The binder initially covered a stretch of the target running from the end of a helix, along a strand and into the loop beyond. This target was an HTH MarR-type domain-containing protein from Cellvibrionaceae, and the binder was a three-helix protein of 70 residues. All structures and effects on binding were computed, and none was measured.

Target sequence: MCEKYMKVDFESLPILLQKARESVVLAARQTLSNFELTEQQWRVIRTTYLNGELNAQTLASQSAILGPSLSRILNRLEQDGILLRKISPGDQRELVISLSAKGKRLHQKVQPKVQANYDELSSKLSNNKISQLVGLLDDVIAIDQ

Starting binder: SEEERAKVRAEFYQGGLYQEFAREVLALPDRAELIARLNAAKEQIDRDIEEGKGEFTEESIRDRLAAALQ

A model of the two together, with the target as the first chain:
Amino acid sequence: MCEKYMKVDFESLPILLQKARESVVLAARQTLSNFELTEQQWRVIRTTYLNGELNAQTLASQSAILGPSLSRILNRLEQDGILLRKISPGDQRELVISLSAKGKRLHQKVQPKVQANYDELSSKLSNNKISQLVGLLDDVIAIDQ
Amino acid sequence: SEEERAKVRAEFYQGGLYQEFAREVLALPDRAELIARLNAAKEQIDRDIEEGKGEFTEESIRDRLAAALQ
Repeated sequence: MCEKYMKVDFESLPILLQKARESVVLAARQTLSNFELTEQQWRVIRTTYLNGELNAQTLASQSAILGPSLSRILNRLEQDGILLRKISPGDQRELVISLSAKGKRLHQKVQPKVQANYDELSSKLSNNKISQLVGLLDDVIAIDQ
Repeated sequence: SEEERAKVRAEFYQGGLYQEFAREVLALPDRAELIARLNAAKEQIDRDIEEGKGEFTEESIRDRLAAALQ
């Protein structure tokens, strides 16, 4: 009976996902503003830190930032001395991106505070609900792979 | 002046001057040494900008990048 009443409105799903994302990042955005960082800039810094070194295509994919927005973020973070771009020494016909020493220190300072924001959010949901949500989101992402 | 330095800093990173030279180097068939030279020049320019050192005009920075490729 309940399954018969669970008619999905796929046209509203994109809005619901956007609202859910905004709720997830709300506290982190406030924390990041104290460091003069946007949430998109933080995704770039964190993704670069975790990879050590990567090209822009991989960074766009892993940080979920569209190419034009990513280009502007990279230019600004390089201007601020947070990241570096140079031709790959391995002759791969592409630029590679990494964090500067300043960028690594900024990551070390900010990461625990942002993690505390997400730890508080997760304490308001059960681990079971979080695992279910992540699994469903992974399934959605995999549809066109 | 400090305003002129801010303009050059912005033009270097926002205007893609290093990327312009990088595209030229990447078009060459035997480029490994030129890559190393250009990257070294960029690293020094990055340091100079961060430390507020050196003469900062678009021409002077362009000349430094071009010199690395000679």

At the outset, binder residues Tyr18 and Asn39 lay against target Lys86 and hydrogen-bonded to the backbone of target Ile87. Each variant was compared with its parent, the best design up to that point. Below, swapped residues belong to the binder, and the residues they touch belong to the target.

The first variant combined Gln19Pro, Lys42Tyr and Glu50Tyr. Lys42 had formed a salt bridge with Glu78 and a hydrogen bond to the Arg85 backbone, whereas Gln19 and Glu50 only grazed the target. Predicted binding was far stronger, and this became the parent. In a shifted pose, Tyr42 lay against Leu84 and Lys86, Tyr50 against Ala101, Lys102 and Arg105, and the binder's unchanged Tyr13 against Gly81 and Leu84. Pro19 made no lasting contact. The new rings probably buried more nonpolar surface, although no swap was tested alone.

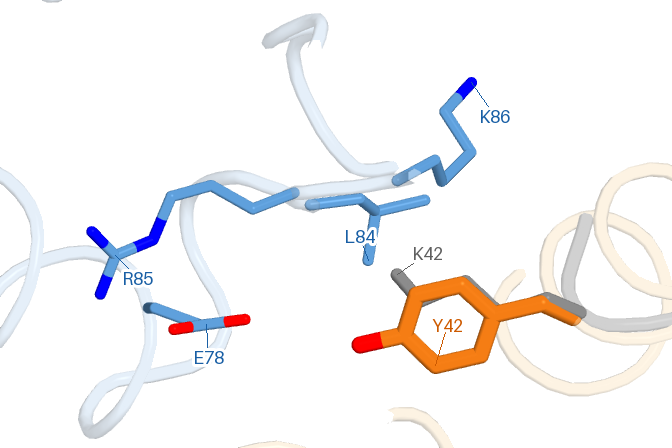
Lys42Tyr near target Glu78, Leu84, Arg85 and Lys86, with the old binder laid onto the new pose (old side chain gray, new orange, target residues blue). Throughout, dashed lines are the polar contacts of just the one model drawn; the description keeps to bonds found in a majority of the models.

Ile35Leu altered a third-helix residue touching Ile87, Pro89 and Gln92. Computed binding went up, and the swap was carried forward. Leucine kept the same partners, while binder Arg31 gained a hydrogen bond to Gln92. Its different branching may have suited the loop better.

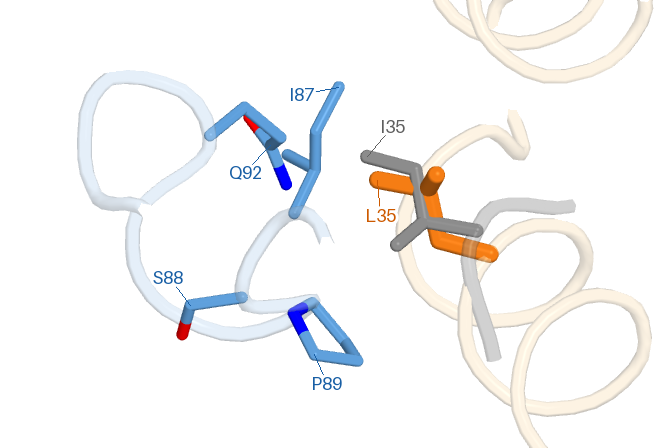
Ile35Leu with target Ile87, Ser88, Pro89 and Gln92.

Tyr18Phe and Tyr42Phe removed the hydroxyls from the two rings beside Lys86. The variant was predicted to bind far worse. Both rings stayed in contact, but the hydrogen bond from position 18 to the Ile87 backbone disappeared, as did that from binder Arg31 to Gln92. The lost backbone bond was a plausible cause, though Tyr42's hydroxyl may also have mattered.

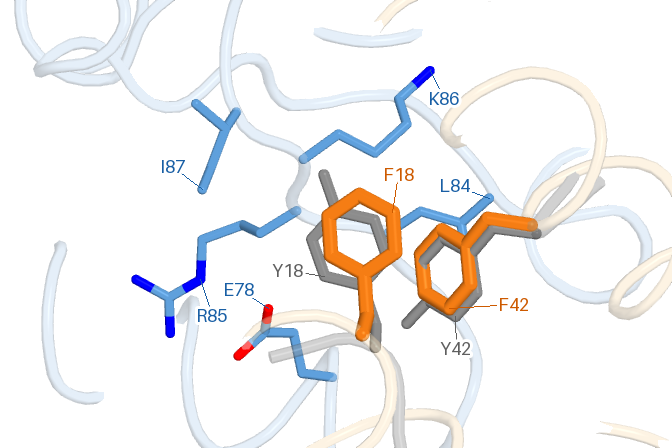
Tyr42Phe and Tyr18Phe with target Leu84, Lys86 and Ile87.

Ala32Trp enlarged a residue at the fringe of Pro89 and Gln92, while Tyr42His replaced the ring on Leu84 and Lys86. Computed binding fell steeply. Trp32 reached Pro89 and Gly90, but binder Leu26 and Arg31 lost Gln92, and His42 only brushed the strand. Either crowding at the loop or the smaller, more polar ring could have been responsible.

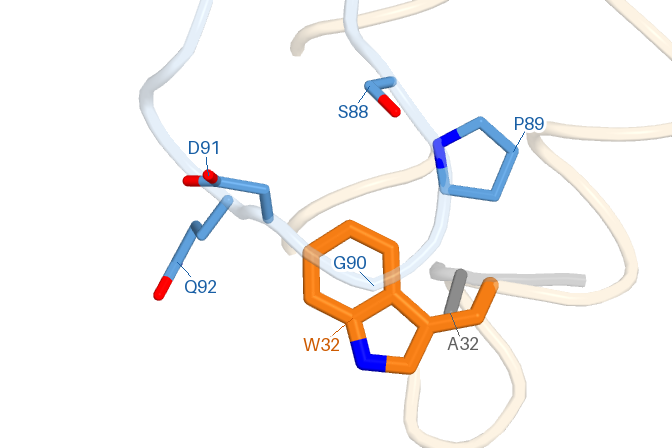
Ala32Trp beside the target loop from Ser88 to Gln92.

Arg31Tyr was paired with Tyr50Trp, changing the residue bonded to Gln92 and the ring on Ala101, Lys102 and Arg105. This variant underperformed in silico. Trp50 retained those partners, while Tyr31 hydrogen-bonded to Arg93 instead, and binder Leu26 also left Gln92. Losing hold of Gln92 may have contributed.

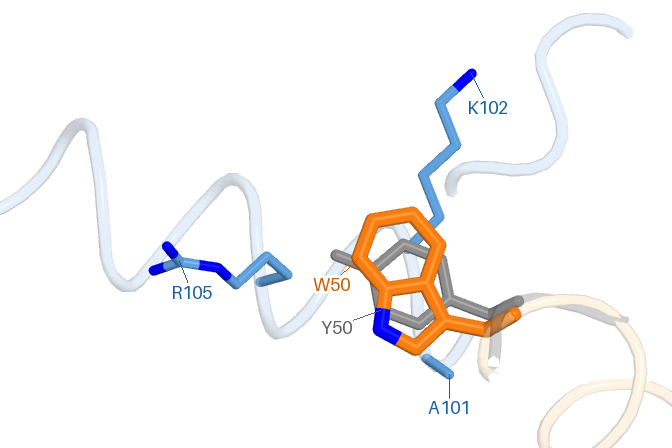
Tyr50Trp with target Ala101, Lys102 and Arg105.

Gln14Lys replaced a first-helix residue resting on Gln79. Predicted binding was essentially unchanged, and the parent was retained. Lysine scarcely reached Gln79, suggesting that this contact contributed little.

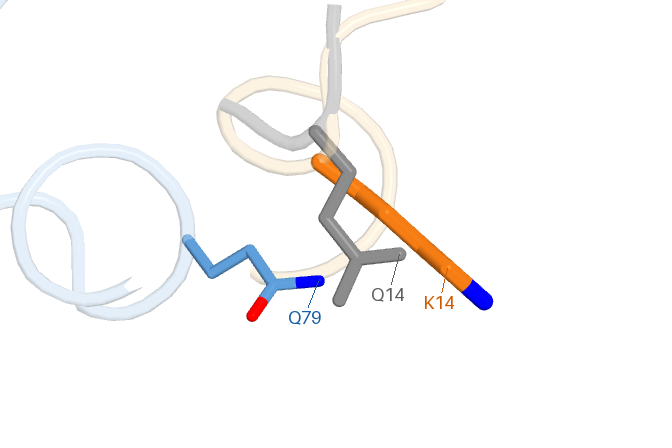
Gln14Lys beside target Gln79.

Tyr13Phe, Gln14Glu and Arg47Thr came next. Tyr13 had covered Gly81 and Leu84, Gln14 had met Gln79, and Arg47 had skirted Ala101. By the model, the variant was less likely to bind. Phe13 held no consistent contact, and the other two were marginal, hinting that the hydroxyl helped seat Tyr13.

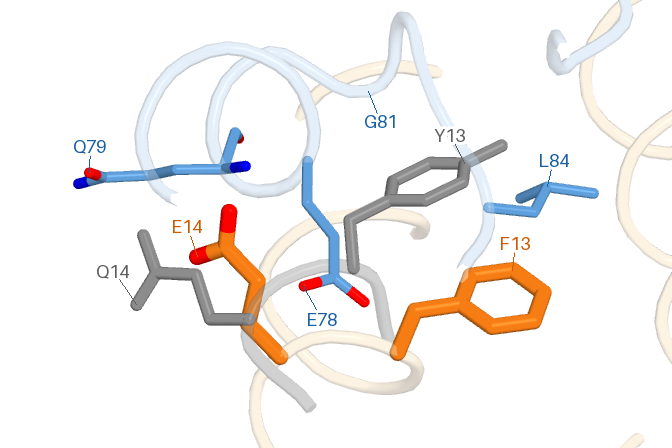
Tyr13Phe and Gln14Glu with target Glu78, Gln79, Gly81 and Leu84.

Leu35Phe put a ring where leucine met Ile87, Pro89 and Gln92. Computed binding stayed about level, so leucine remained. Phenylalanine touched the same residues, though binder Arg31 lost its hydrogen bond. The site apparently tolerated extra bulk without rewarding it.

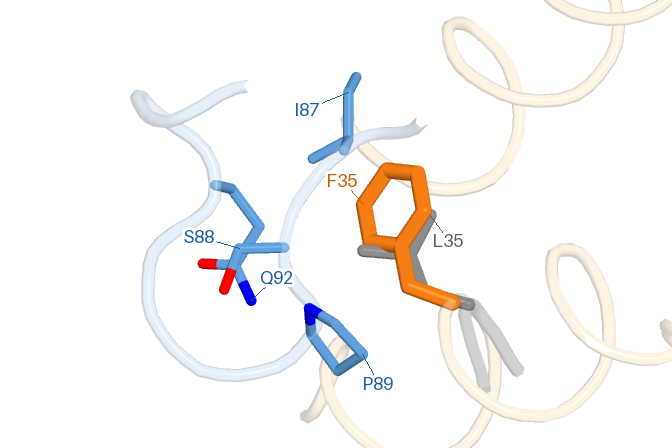
Leu35Phe with target Ile87, Pro89 and Gln92.

Tyr13Met, Leu26Val and Leu35Thr changed the ring on Gly81 and Leu84 and both leucines touching Gln92. Predicted binding was much weaker. Met13 found no regular partner, and Thr35 lost Gln92, although Val26 kept it. Reduced nonpolar coverage at both sites was a likely explanation.

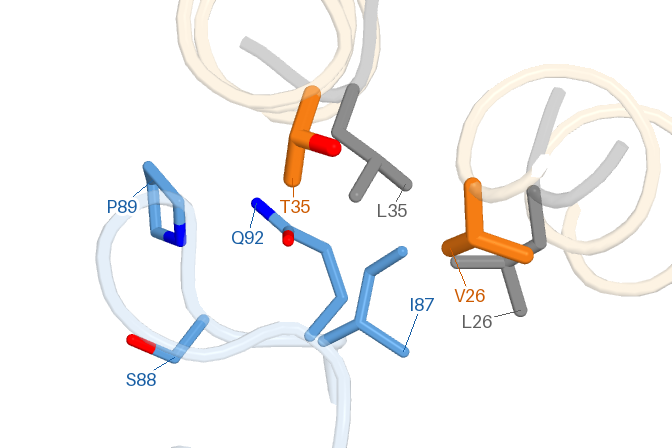
Leu35Thr and Leu26Val with target Ile87, Pro89 and Gln92.

Tyr13Trp enlarged that same ring, and Asp46Thr replaced a residue that touched Leu84 and Ser100 and hydrogen-bonded to the Ala101 backbone. The model rated this variant far less likely to bind. It could not be placed reliably, so its contacts offered no explanation.

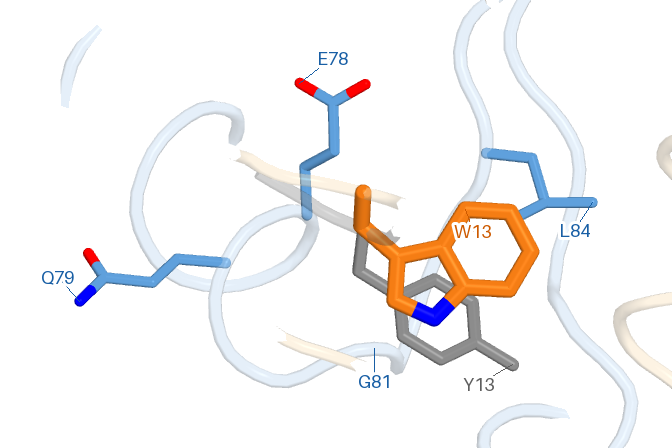
Tyr13Trp near target Gly81 and Leu84, with the variant laid onto the earlier design's pose.

Tyr13Leu and Tyr50Glu removed the rings from Gly81 and Leu84 and from the helix bearing Ala101, Lys102 and Arg105. Computed binding dropped sharply. Leu13 lost steady contact, while Glu50 kept its neighbors and formed a salt bridge with Arg105. Binder Glu2 also paired with Lys102, but these charge pairs evidently did not make up for the missing rings.

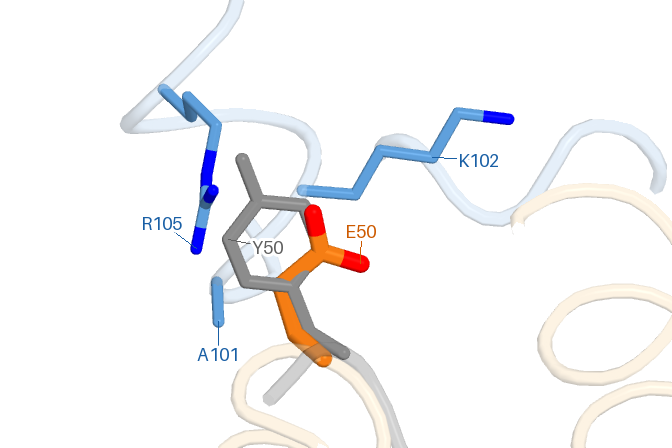
Tyr50Glu with target Ala101, Lys102 and Arg105.

Tyr18Lys and Tyr42Glu substituted charges for the tyrosines beside Lys86. The pair greatly underperformed in silico. No dependable pose emerged, though lysine beside Lys86 might be repelled, and neither residue offered a flat face to the strand.

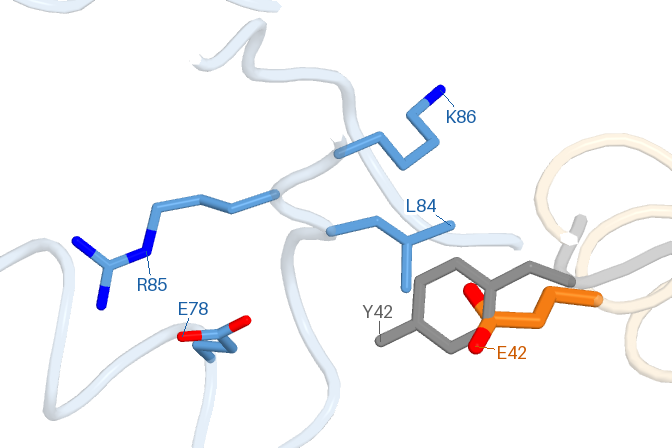
Tyr42Glu near target Leu84 and Lys86, with the variant laid onto the earlier design's pose.

Tyr18Asp, Arg31Leu and Tyr42Met changed those tyrosines again, along with the arginine bonded to Gln92. Predicted binding was far weaker. The pose was again uncertain, leaving the cause unresolved, but the result was consistent with a need for one or both tyrosines.

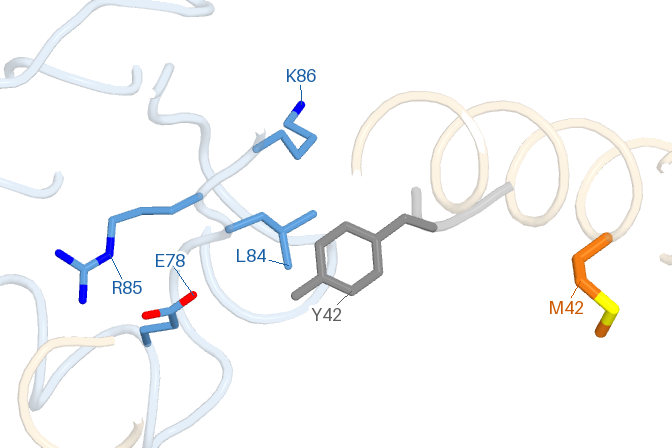
Tyr42Met near target Leu84 and Lys86, with the variant laid onto the earlier design's pose.

Leu26Gly and Tyr50Ala trimmed the side chains resting on Gln92 and on Ala101, Lys102 and Arg105. Computed binding went down substantially. Both replacements hardly reached the target, so lost packing was the probable cause, and glycine may also have loosened the second helix.

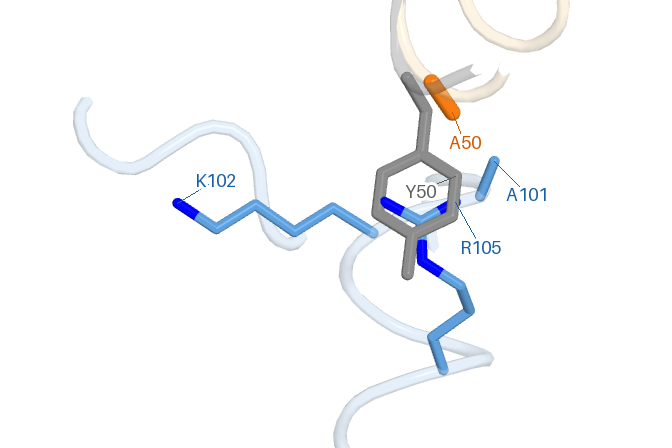
Tyr50Ala with target Ala101, Lys102 and Arg105.

Pro19Gln restored the original residue at a position without regular contacts, and Ala36Arg lengthened one just within reach of Pro89. The variant was predicted to bind better and became the parent. Arg36 lay against Pro89, while Gln19 stayed clear of the target, and binder Arg31 still touched Gln92 without its hydrogen bond. The gain could have come from the new packing or from relieving the second helix of a proline.

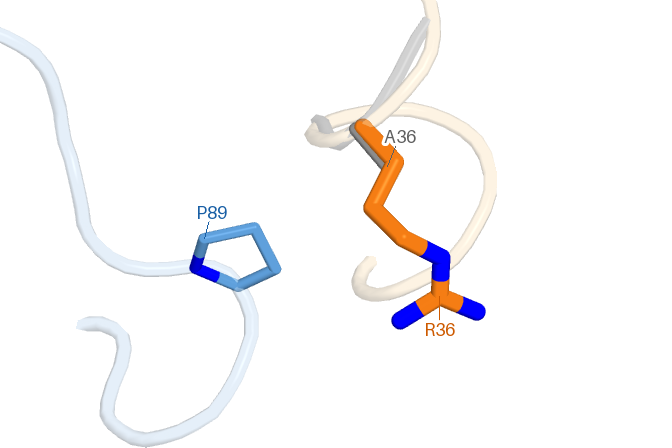
Ala36Arg beside target Pro89.

Tyr13Leu and Arg31Tyr were then combined, replacing the contacts with Gly81 and Leu84 and with Gln92. By the model, binding became much less likely. Leu13 again failed to settle on the target. Tyr31 touched Arg93 and bonded to the Gly90 backbone, while binder Leu26 left Gln92. Both swaps had appeared in weaker variants before, and either could have contributed.

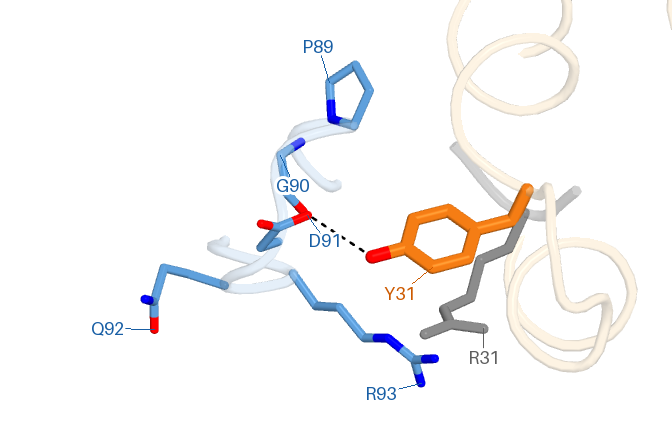
Arg31Tyr beside the target loop from Pro89 to Arg93.

Arg23Lys, Glu43Met and Arg47Lys were made together. Arg23 had no regular partner, Arg47 skirted Ala101, and Glu43 formed a salt bridge with Lys86 while sitting near the like-charged Glu53. Predicted binding hardly moved, and the parent stood. Met43 rested against Lys86, and the lysines remained peripheral. Packing and relief of repulsion may have offset the lost salt bridge.

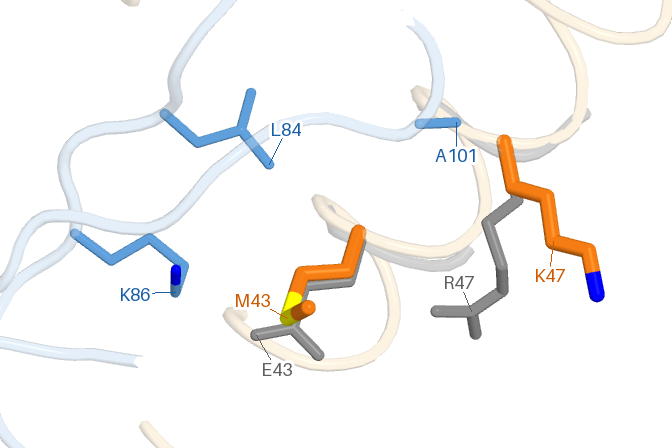
Glu43Met and Arg47Lys with target Leu84, Lys86 and Ala101.

The best design carried Ile35Leu, Ala36Arg, Lys42Tyr and Glu50Tyr. It was predicted to bind far better than the starting binder, with a confidently modelled interface.

Final binder: SEEERAKVRAEFYQGGLYQEFAREVLALPDRAELLRRLNAAYEQIDRDIYEGKGEFTEESIRDRLAAALQ

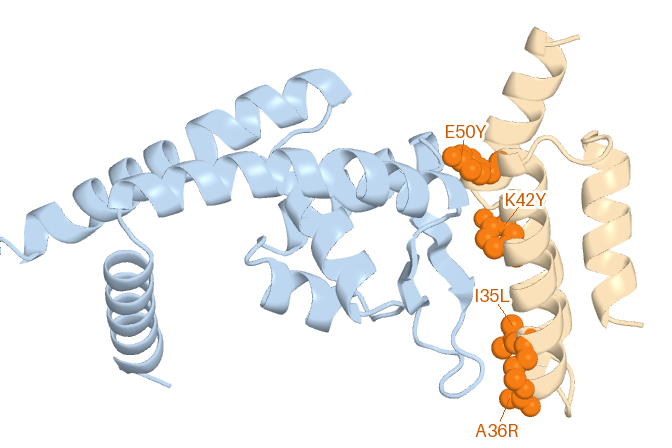
The final complex, with the target pale blue, the binder pale orange and the side chains that differ from the start as orange spheres.

The predictions favored tyrosines at binder positions 13, 18, 42 and 50, covering the target's Gly81, Leu84 and Lys86 and its helix from Ala101 to Arg105. Every variant replacing one of them fared worse in the model, although each carried other swaps too. The preferred design also kept hydrogen bonds from binder Tyr18 and Asn39 to the Ile87 backbone and from binder Asp46 to the Ala101 backbone, though Asn39 was never varied. Along the target's Ile87, Pro89 and Gln92, the model favored leucine or phenylalanine at binder position 35, supported by Leu26, Arg31 and probably Arg36. Binder positions 14, 23, 43 and 47 tolerated some change. The predictions argued against trading the tyrosines for charged or aliphatic residues, stripping the hydroxyls beside the strand, and shrinking the side chains that met the loop.